Antibody Recognition of a Flavobacteriaceae N-acetyltransferase

A protein surface that mixes charged, polar and oily groups poses a double problem: a partner must cover the hydrocarbon closely while replacing the hydrogen bonds that buried polar groups once made with water. The strands and loops at this site on a Flavobacteriaceae N-acetyltransferase offered such a mixture to an antibody Fv.

Target sequence: MSLEIKKNDFLRQFETKIEDCLIKLEYSEQAKNIFLTRFEIHKSLPAEKYQDLFIKLVLDQLAEEEHKVVPTCPKVAAFFKKHRAEYKHLLPAGITL

Starting antibody: VH: EVQLVQSGAEVKKPGESLKISCKGSGYTFTDHWIGWVRQMPGKGLEWMGFIIPSINFANYAPSFQGQVTISADKSISTAYLQWSSLKASDTAMYYCARVIRYHRSIILESWGQGTLVTVSS VL: DIQMTQSPSSLSASVGDRVTITCRASQSINNYLAWYQQKPGKAPKLLIYAASTLQSGVPSRFSGSGSGTDFTLTISSLQPEDFATYYCQQIYNYNSTFGQGTKVEIK

Modelled complex:
Amino acid sequence: MSLEIKKNDFLRQFETKIEDCLIKLEYSEQAKNIFLTRFEIHKSLPAEKYQDLFIKLVLDQLAEEEHKVVPTCPKVAAFFKKHRAEYKHLLPAGITL
Amino acid sequence: EVQLVQSGAEVKKPGESLKISCKGSGYTFTDHWIGWVRQMPGKGLEWMGFIIPSINFANYAPSFQGQVTISADKSISTAYLQWSSLKASDTAMYYCARVIRYHRSIILESWGQGTLVTVSS
Amino acid sequence: DIQMTQSPSSLSASVGDRVTITCRASQSINNYLAWYQQKPGKAPKLLIYAASTLQSGVPSRFSGSGSGTDFTLTISSLQPEDFATYYCQQIYNYNSTFGQGTKVEIK
């Protein structure tokens, strides 16, 4: 099942709630680049279940909007390394992860 | 102690290329970003952009996109600012500075001494 | 682009005076503002970040305040060594911008 991802422009974060528990990914935008800077997940949620799913859904949404992604968050960078073939097209040219 | 040491002053003619350097010491170079700031004679500070040495990613302020190249060689803890063809309007003092990472902020904590670039025919 | 407007562009004051410099952002930047001091012939020096946090080693006569769009740098008792140009910088996003500067001259 897909999670509903909200882009909160006031707080500059992507977010979802699961049973009132927050998952969020902070961002900063410049031109066509979006920097994904900090991932947080509520302690009561199993990260191994939700972390990669949440990151995937955010990246899929950004791909539809033709953004380039600069993964300064280690957890997002690790996701790109794990799923390189599927997501490398979102990275600006010349990035080395 | 954190130090950023920049290359010496340059006197160039229009159309010449130039690469100036900023060598960091006293910290782990790849843990921080390096920003570049221009100050034209008698003018204020202008943000040019930064390099993230750990991932080899340069980001530019809009007015400098395509005008300069920002780069780094992490093996020698050095950032660079480069022009392929200098203009007289490039005459300025150029500073590098170490960015303190604080969320999504560009805080310029430690500055190099500056490199004066003079471009005249 | 977030525009930063400093006021005044220059001022003259006597040793011991309270000096106030303002900086206005073209949109809300919360508390993402830094202040720098630049003396003639020297690199800028960080004074304050996050609008009000004093950088280590900066004299306590310097203070910063404000949030949103309006910010103030205050020097509570001007000293001779405070003759300099002061710059604000929005640090809200990576397309960072400086104010045009405020030159403080000692009478």

All structures and outcomes here were predicted by a model and, though plausible, remain untested by experiment. Residues are numbered sequentially along each chain, not by an antibody convention. In each round, swaps were made in the reference, the best design up to that point, and judged against it.

1. Tyrosine in place of heavy-chain Phe50, with lysine in place of heavy-chain Arg104, gave a far poorer predicted binder. Phe50 had rested on target Phe35, while Arg104 had hydrogen-bonded to the backbone of target Leu11 and Arg12. The variant could not be placed reliably on the target. Lysine lacks arginine's broad fan of hydrogen-bond donors, and tyrosine brings a hydroxyl to an oily contact, so either swap could have been responsible.

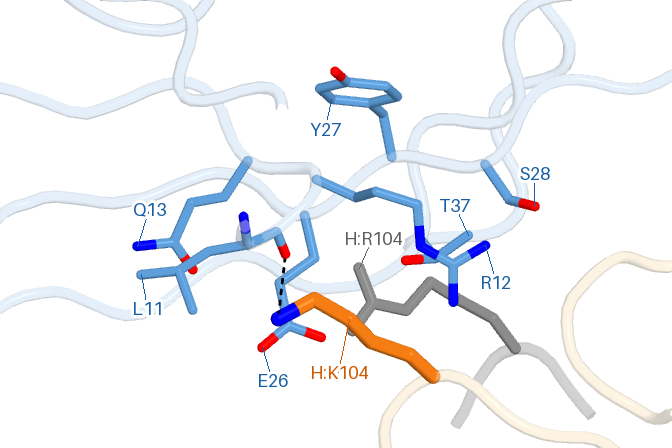
Lysine (new, orange) in place of heavy-chain Arg104 (old, gray), with target residues including Leu11, Arg12 and Glu26 in blue. Only one of the repeated predictions is pictured each time, with dashes for its possible hydrogen bonds; only those that persist from model to model count as bonds in the text.

2. With glycine in place of heavy-chain Phe57 and tyrosine in place of light-chain Asn93, predicted binding was much poorer. The Phe57 ring had lain against target Phe35, Val70, Pro92 and Ile95, whereas Asn93 only grazed target Arg12 and Ser28. No dependable complex emerged, plausibly because glycine left that hydrophobic patch uncovered.

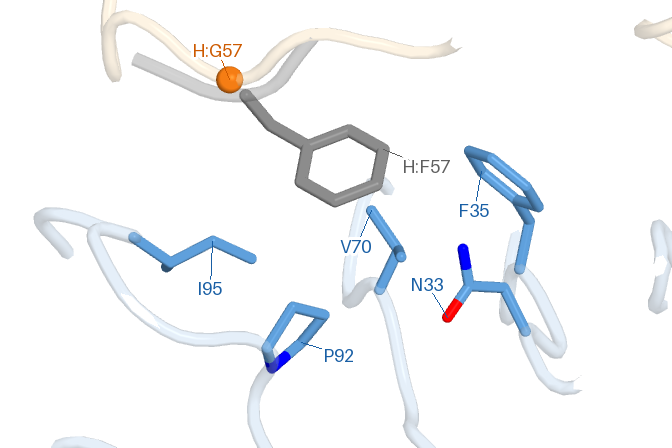
Glycine in place of heavy-chain Phe57, overlaid on the earlier pose beside target Phe35, Val70, Pro92 and Ile95.

3. Tryptophan in place of heavy-chain His103 and threonine in place of light-chain Tyr94 made a far poorer predicted binder, with no settled orientation. His103 had only brushed target Glu26 and Arg38, but Tyr94 had covered target Ser28 and Phe35. Threonine may have been too short to do likewise, or the bulky indole may not have fitted.

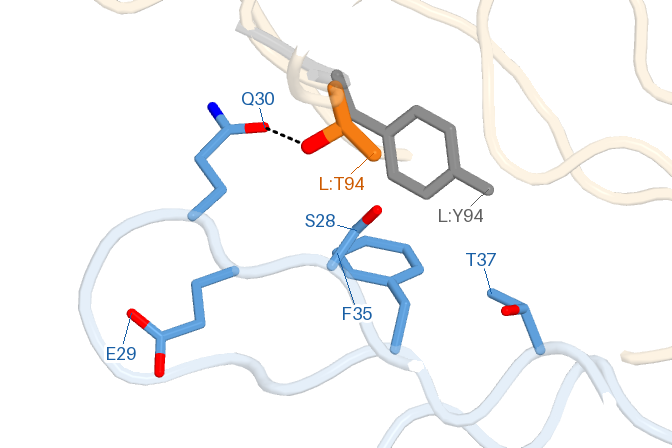
Threonine in place of light-chain Tyr94, near target Ser28, Gln30 and Phe35.

4. This round put threonine in place of heavy-chain Phe57 and glutamine in place of light-chain Asn93, producing a much poorer predicted binder. Its position on the target was uncertain. Small, partly polar threonine probably could not replace the ring on the hydrophobic patch, although Asn93 had again changed alongside it.

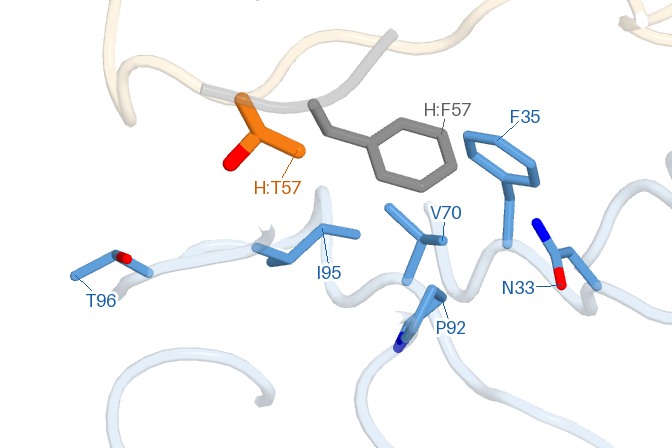
Threonine in place of heavy-chain Phe57, near target Phe35, Val70, Pro92 and Ile95.

5. Glutamine in place of light-chain Asn30 and phenylalanine in place of light-chain Tyr92 made a better predicted binder, which became the reference. Phe92 kept both the packing against target Arg12 and the hydrogen bond from its own backbone, so neither required the tyrosine hydroxyl. The longer glutamine just reached target Phe10, where asparagine had made no lasting contact. Either small change may have helped.

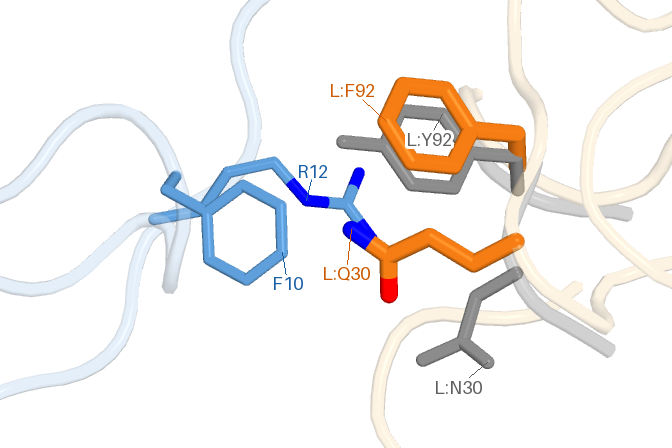
Phenylalanine in place of light-chain Tyr92 and glutamine in place of light-chain Asn30, with target Phe10 and Arg12.

6. Alanine in place of heavy-chain Ser54, with isoleucine in place of light-chain Phe92, yielded a poorer predicted binder. Position 54 still only skimmed target Thr96. Ile92 retained the backbone hydrogen bond to target Arg12 but no longer lay against it, and heavy-chain Arg104 lost its packing on target Arg12 and Ser28. A flat ring probably suited the planar end of arginine better than a branched chain did.

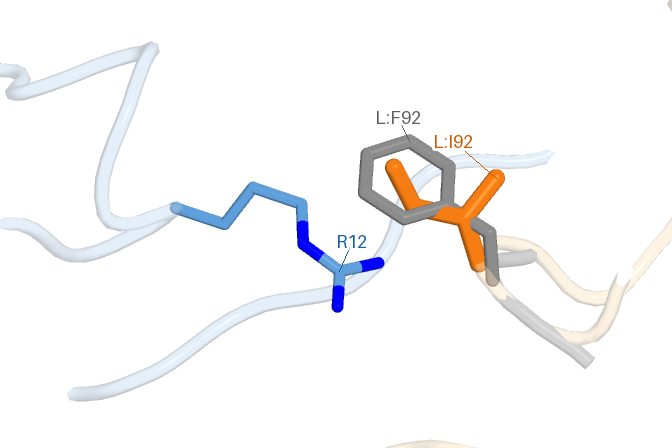
Isoleucine in place of light-chain Phe92, beside target Arg12.

7. With threonine in place of heavy-chain Asn59 and aspartate in place of light-chain Asn95, the antibody was a better predicted binder, and both swaps were kept. Thr59 preserved a hydrogen bond to target Gln30 and packed there instead of on target Phe35, which heavy-chain Trp33 and Ile52 now contacted. Where Asn95 had merely brushed target Gln30, Asp95 pressed against it and hydrogen-bonded to both it and the backbone of target Ala31. Heavy-chain Arg104 gained a hydrogen bond to target Gln13 but lost packing on target Ser28 and Thr37. Holding target Gln30 from both chains was a likely source of the gain.

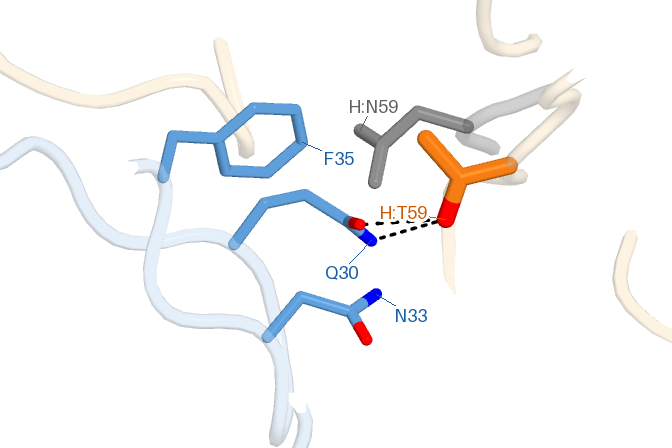
Threonine in place of heavy-chain Asn59, with target Gln30, Asn33 and Phe35.

8. Leucine in place of heavy-chain Ile52 and glycine in place of heavy-chain Ser54 left a poorer predicted binder. Ile52 had sat firmly against target Phe35, but its isomer only grazed target Phe35, Val70 and Thr72, suggesting that the position of the branch mattered. Gly54 kept the faint contact with target Thr96, though it may have loosened the loop.

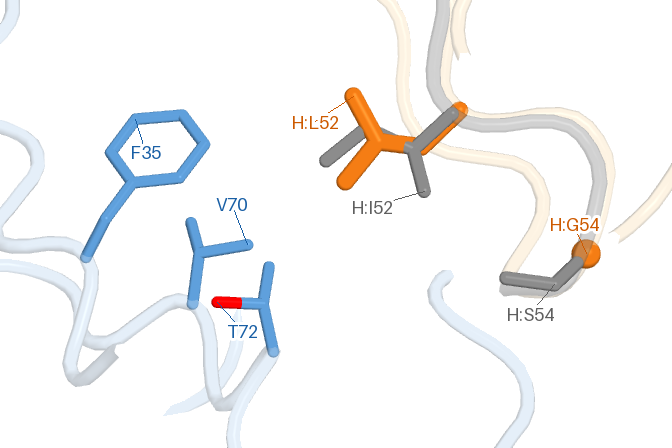
Leucine and glycine in place of heavy-chain Ile52 and Ser54, near target Phe35, Val70 and Thr72.

9. Leucine in place of heavy-chain Phe50, together with asparagine in place of heavy-chain Phe57, made predicted binding far poorer. Both rings had met target Phe35, and without them no convincing complex was found. A polar amide was presumably ill suited to the oily patch, and leucine offered less surface than the ring it replaced.

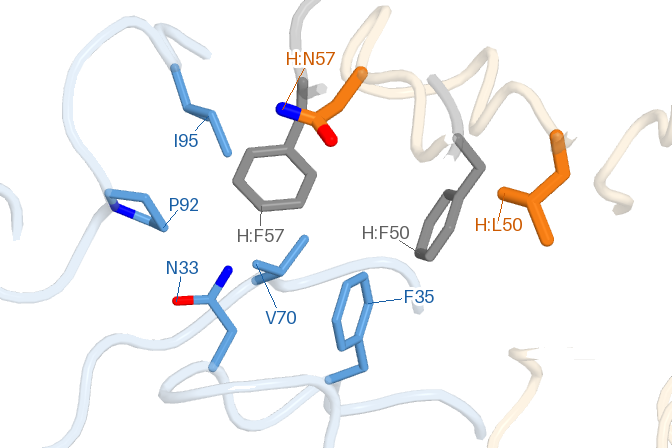
Leucine and asparagine in place of heavy-chain Phe50 and Phe57, near target Phe35, Val70, Pro92 and Ile95.

10. This round placed asparagine in place of light-chain Tyr94 and glycine in place of light-chain Asp95, giving a poorer predicted binder. Asn94 kept a backbone-to-backbone bond with target Glu29 and contact with target Phe35, and hydrogen-bonded to target Ser28, but no longer packed on target Ser28 or Gln30. Gly95 lost both of aspartate's hydrogen bonds, and the backbone of heavy-chain Arg104 lost its bond to target Ser28. The new bond apparently could not offset the looser hold around target Gln30.

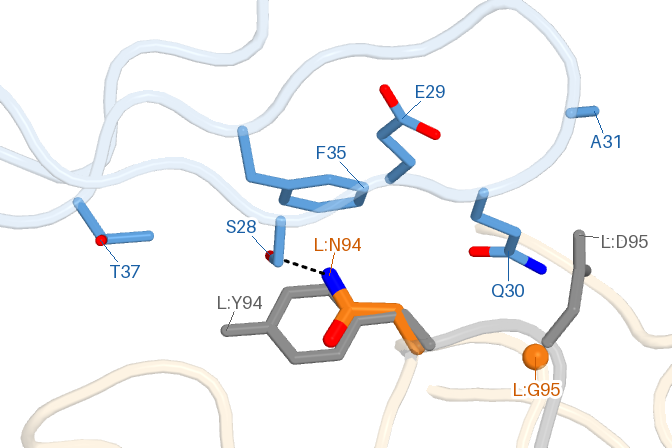
Asparagine and glycine in place of light-chain Tyr94 and Asp95, with target Ser28 to Ala31 and Phe35.

11. Methionine in place of heavy-chain Ser54 and glycine in place of heavy-chain Ser105 produced a better predicted binder, the new reference. Direct contacts did not explain this: Met54 only skimmed target Thr96, as serine had, and position 105 still made no steady contact. Neighbouring heavy-chain Arg104 did gain a hydrogen bond to the backbone of target Arg12, perhaps because glycine let the loop adjust.

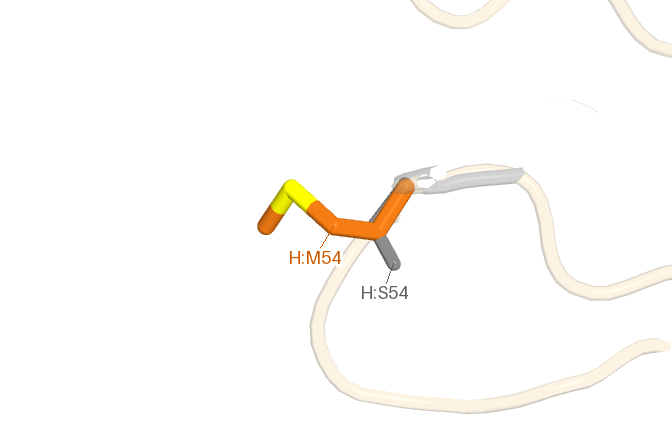
Methionine in place of heavy-chain Ser54, with no target residue near enough to be drawn.

12. Isoleucine in place of heavy-chain Phe57, with glycine in place of heavy-chain Arg104, gave a much poorer predicted binder that could not be positioned with confidence. Arg104 had by now formed a salt bridge with target Glu26 and hydrogen bonds to target Gln13 and the Leu11 and Arg12 backbone. Glycine had no side chain for such work, and isoleucine, though oily, lacked the breadth of the ring. Both losses probably counted.

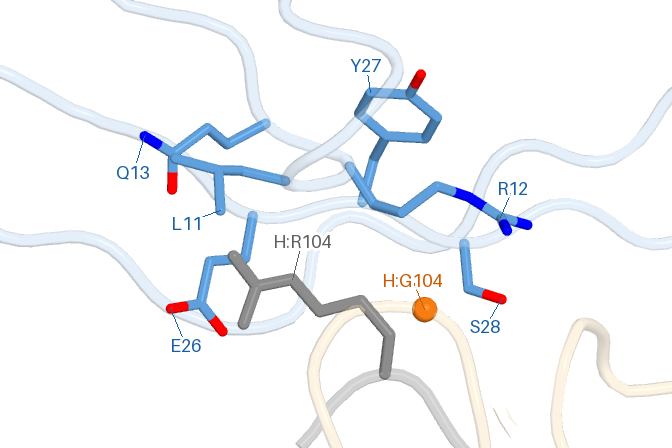
Glycine in place of heavy-chain Arg104, near target Leu11, Arg12, Gln13 and Glu26.

13. With tyrosine in place of heavy-chain Trp33 and valine in place of heavy-chain Ile55, the design was a poorer predicted binder. Tyr33 gave up tryptophan's contact with target Phe35 and only grazed target Thr72, against which heavy-chain Ile52 now packed. Val55 still met target Ile95 and Leu97 and kept its backbone bond to target Thr96, but ceased packing on that residue. Both smaller side chains seemed to fill the interface less fully.

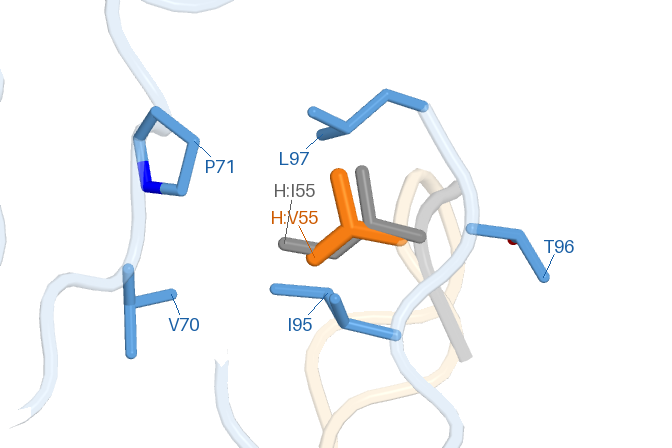
Valine in place of heavy-chain Ile55, near target Ile95, Thr96 and Leu97.

14. Methionine in place of heavy-chain Ile52 and glutamate in place of light-chain Asp95 resulted in a far poorer predicted binder, with no trustworthy bound structure. Glutamate kept the charge, but its extra methylene may have carried the carboxylate past target Gln30 and Ala31. Flexible methionine may also have supported target Phe35 less well than isoleucine had.

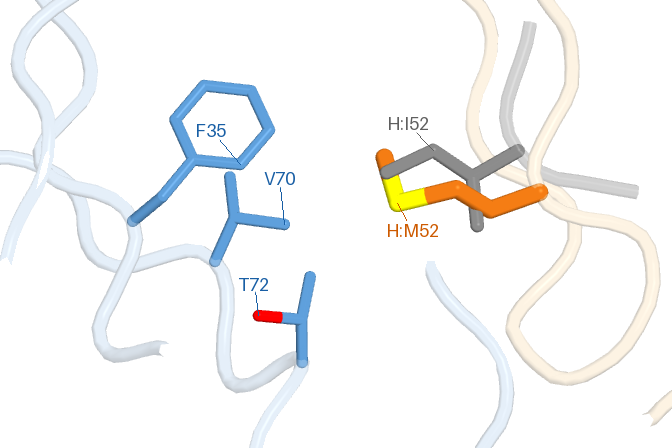
Methionine in place of heavy-chain Ile52, near target Phe35, Val70 and Thr72.

15. Leucine in place of both heavy-chain Ile55 and Phe57 made a much poorer predicted binder. Leu57 reached target Val70 and Ile95 but missed Phe35 and Pro92. Leu55 lost the packing along target Ile95 to Leu97 and the backbone bond to target Thr96. Hydrogen bonds from heavy-chain Asn56 to target Gly94 and heavy-chain Thr59 to target Gln30 also disappeared. This surface appeared to demand shape as well as hydrophobicity.

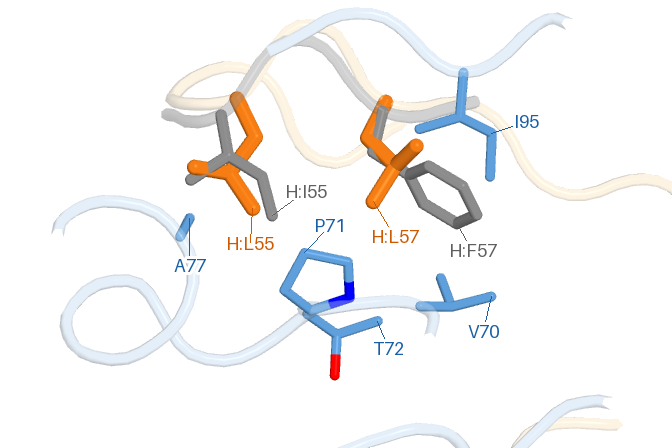
Leucines in place of heavy-chain Ile55 and Phe57, with the old binder overlaid on the new pose near target Val70, Pro71, Thr72 and Ile95.

16. Asparagine in place of heavy-chain Thr59, with serine in place of heavy-chain Arg101, left predicted binding far poorer. Asn59 hydrogen-bonded to target Gln30 without packing on it, and Ser101 lost a faint contact with target Thr72. Elsewhere in the heavy chain, Trp33 and Ile52 came away from target Phe35, while Arg104 lost its bond to target Gln13 and approached the like charge of target Arg12. New contacts between heavy-chain His103 and target Arg38 did not compensate. Arg101 may have braced the loops, but its role was not isolated.

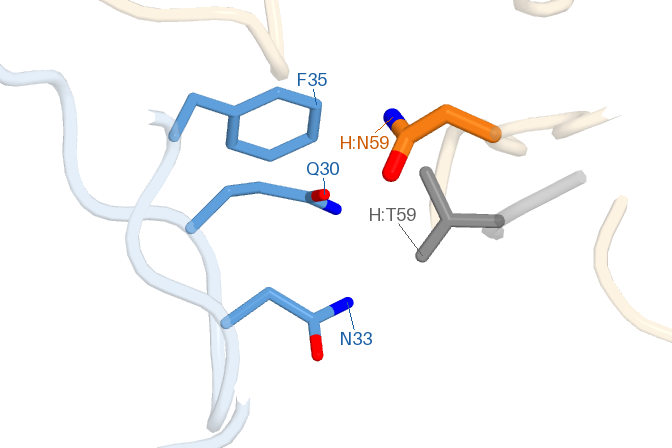
Asparagine in place of heavy-chain Thr59, with target Gln30, Asn33 and Phe35.

17. Serine in place of heavy-chain Phe57 and glutamate in place of light-chain Asp95 yielded a far poorer predicted binder, whose placement remained unresolved. Serine probably exposed the hydrophobic patch, while the longer acid may have disturbed the bonds to target Gln30 and Ala31.

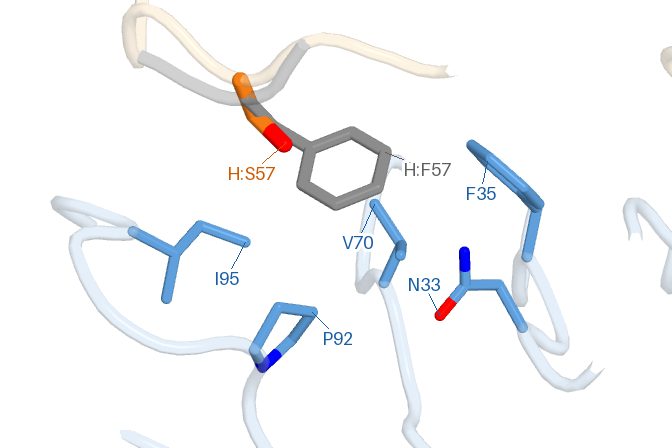
Serine in place of heavy-chain Phe57, overlaid on the earlier pose beside target Phe35, Val70, Pro92 and Ile95.

The best design was the reference from round 11, a far better predicted binder than the start, with a confidently modelled interface. It carried heavy-chain Met54, Thr59 and Gly105 and light-chain Gln30, Phe92 and Asp95. In this complex, light-chain Gln30 packed against target Phe10 and hydrogen-bonded to its backbone.

Final antibody: VH: EVQLVQSGAEVKKPGESLKISCKGSGYTFTDHWIGWVRQMPGKGLEWMGFIIPMINFATYAPSFQGQVTISADKSISTAYLQWSSLKASDTAMYYCARVIRYHRGIILESWGQGTLVTVSS VL: DIQMTQSPSSLSASVGDRVTITCRASQSIQNYLAWYQQKPGKAPKLLIYAASTLQSGVPSRFSGSGSGTDFTLTISSLQPEDFATYYCQQIFNYDSTFGQGTKVEIK

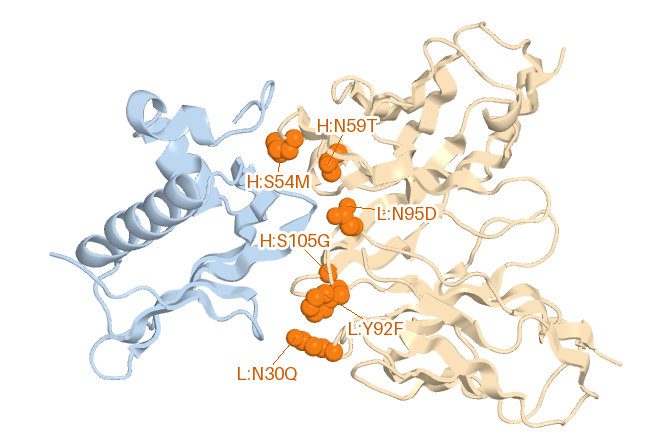
The final complex, with the target pale blue, the antibody pale orange and side chains that differ from the start as orange spheres.

Because swaps came in pairs, preferences at single positions remained inferences. The predictions favoured phenylalanine at heavy-chain 57, spanning target Phe35, Val70, Pro92 and Ile95, with heavy-chain Trp33, Phe50 and Ile52 and light-chain Tyr94 gathered around target Phe35 and heavy-chain Ile55 along the target's tail. Among the polar contacts, they favoured arginine at heavy-chain 104 for target Glu26 and the Leu11 to Gln13 segment, and the short side chains of heavy-chain Thr59 and light-chain Asp95 for target Gln30. An aromatic ring at light-chain 92 suited target Arg12. They disfavoured designs that shrank the rings, exchanged the isoleucines for other oily shapes, replaced heavy-chain Arg104, or lengthened or removed the aspartate side chain.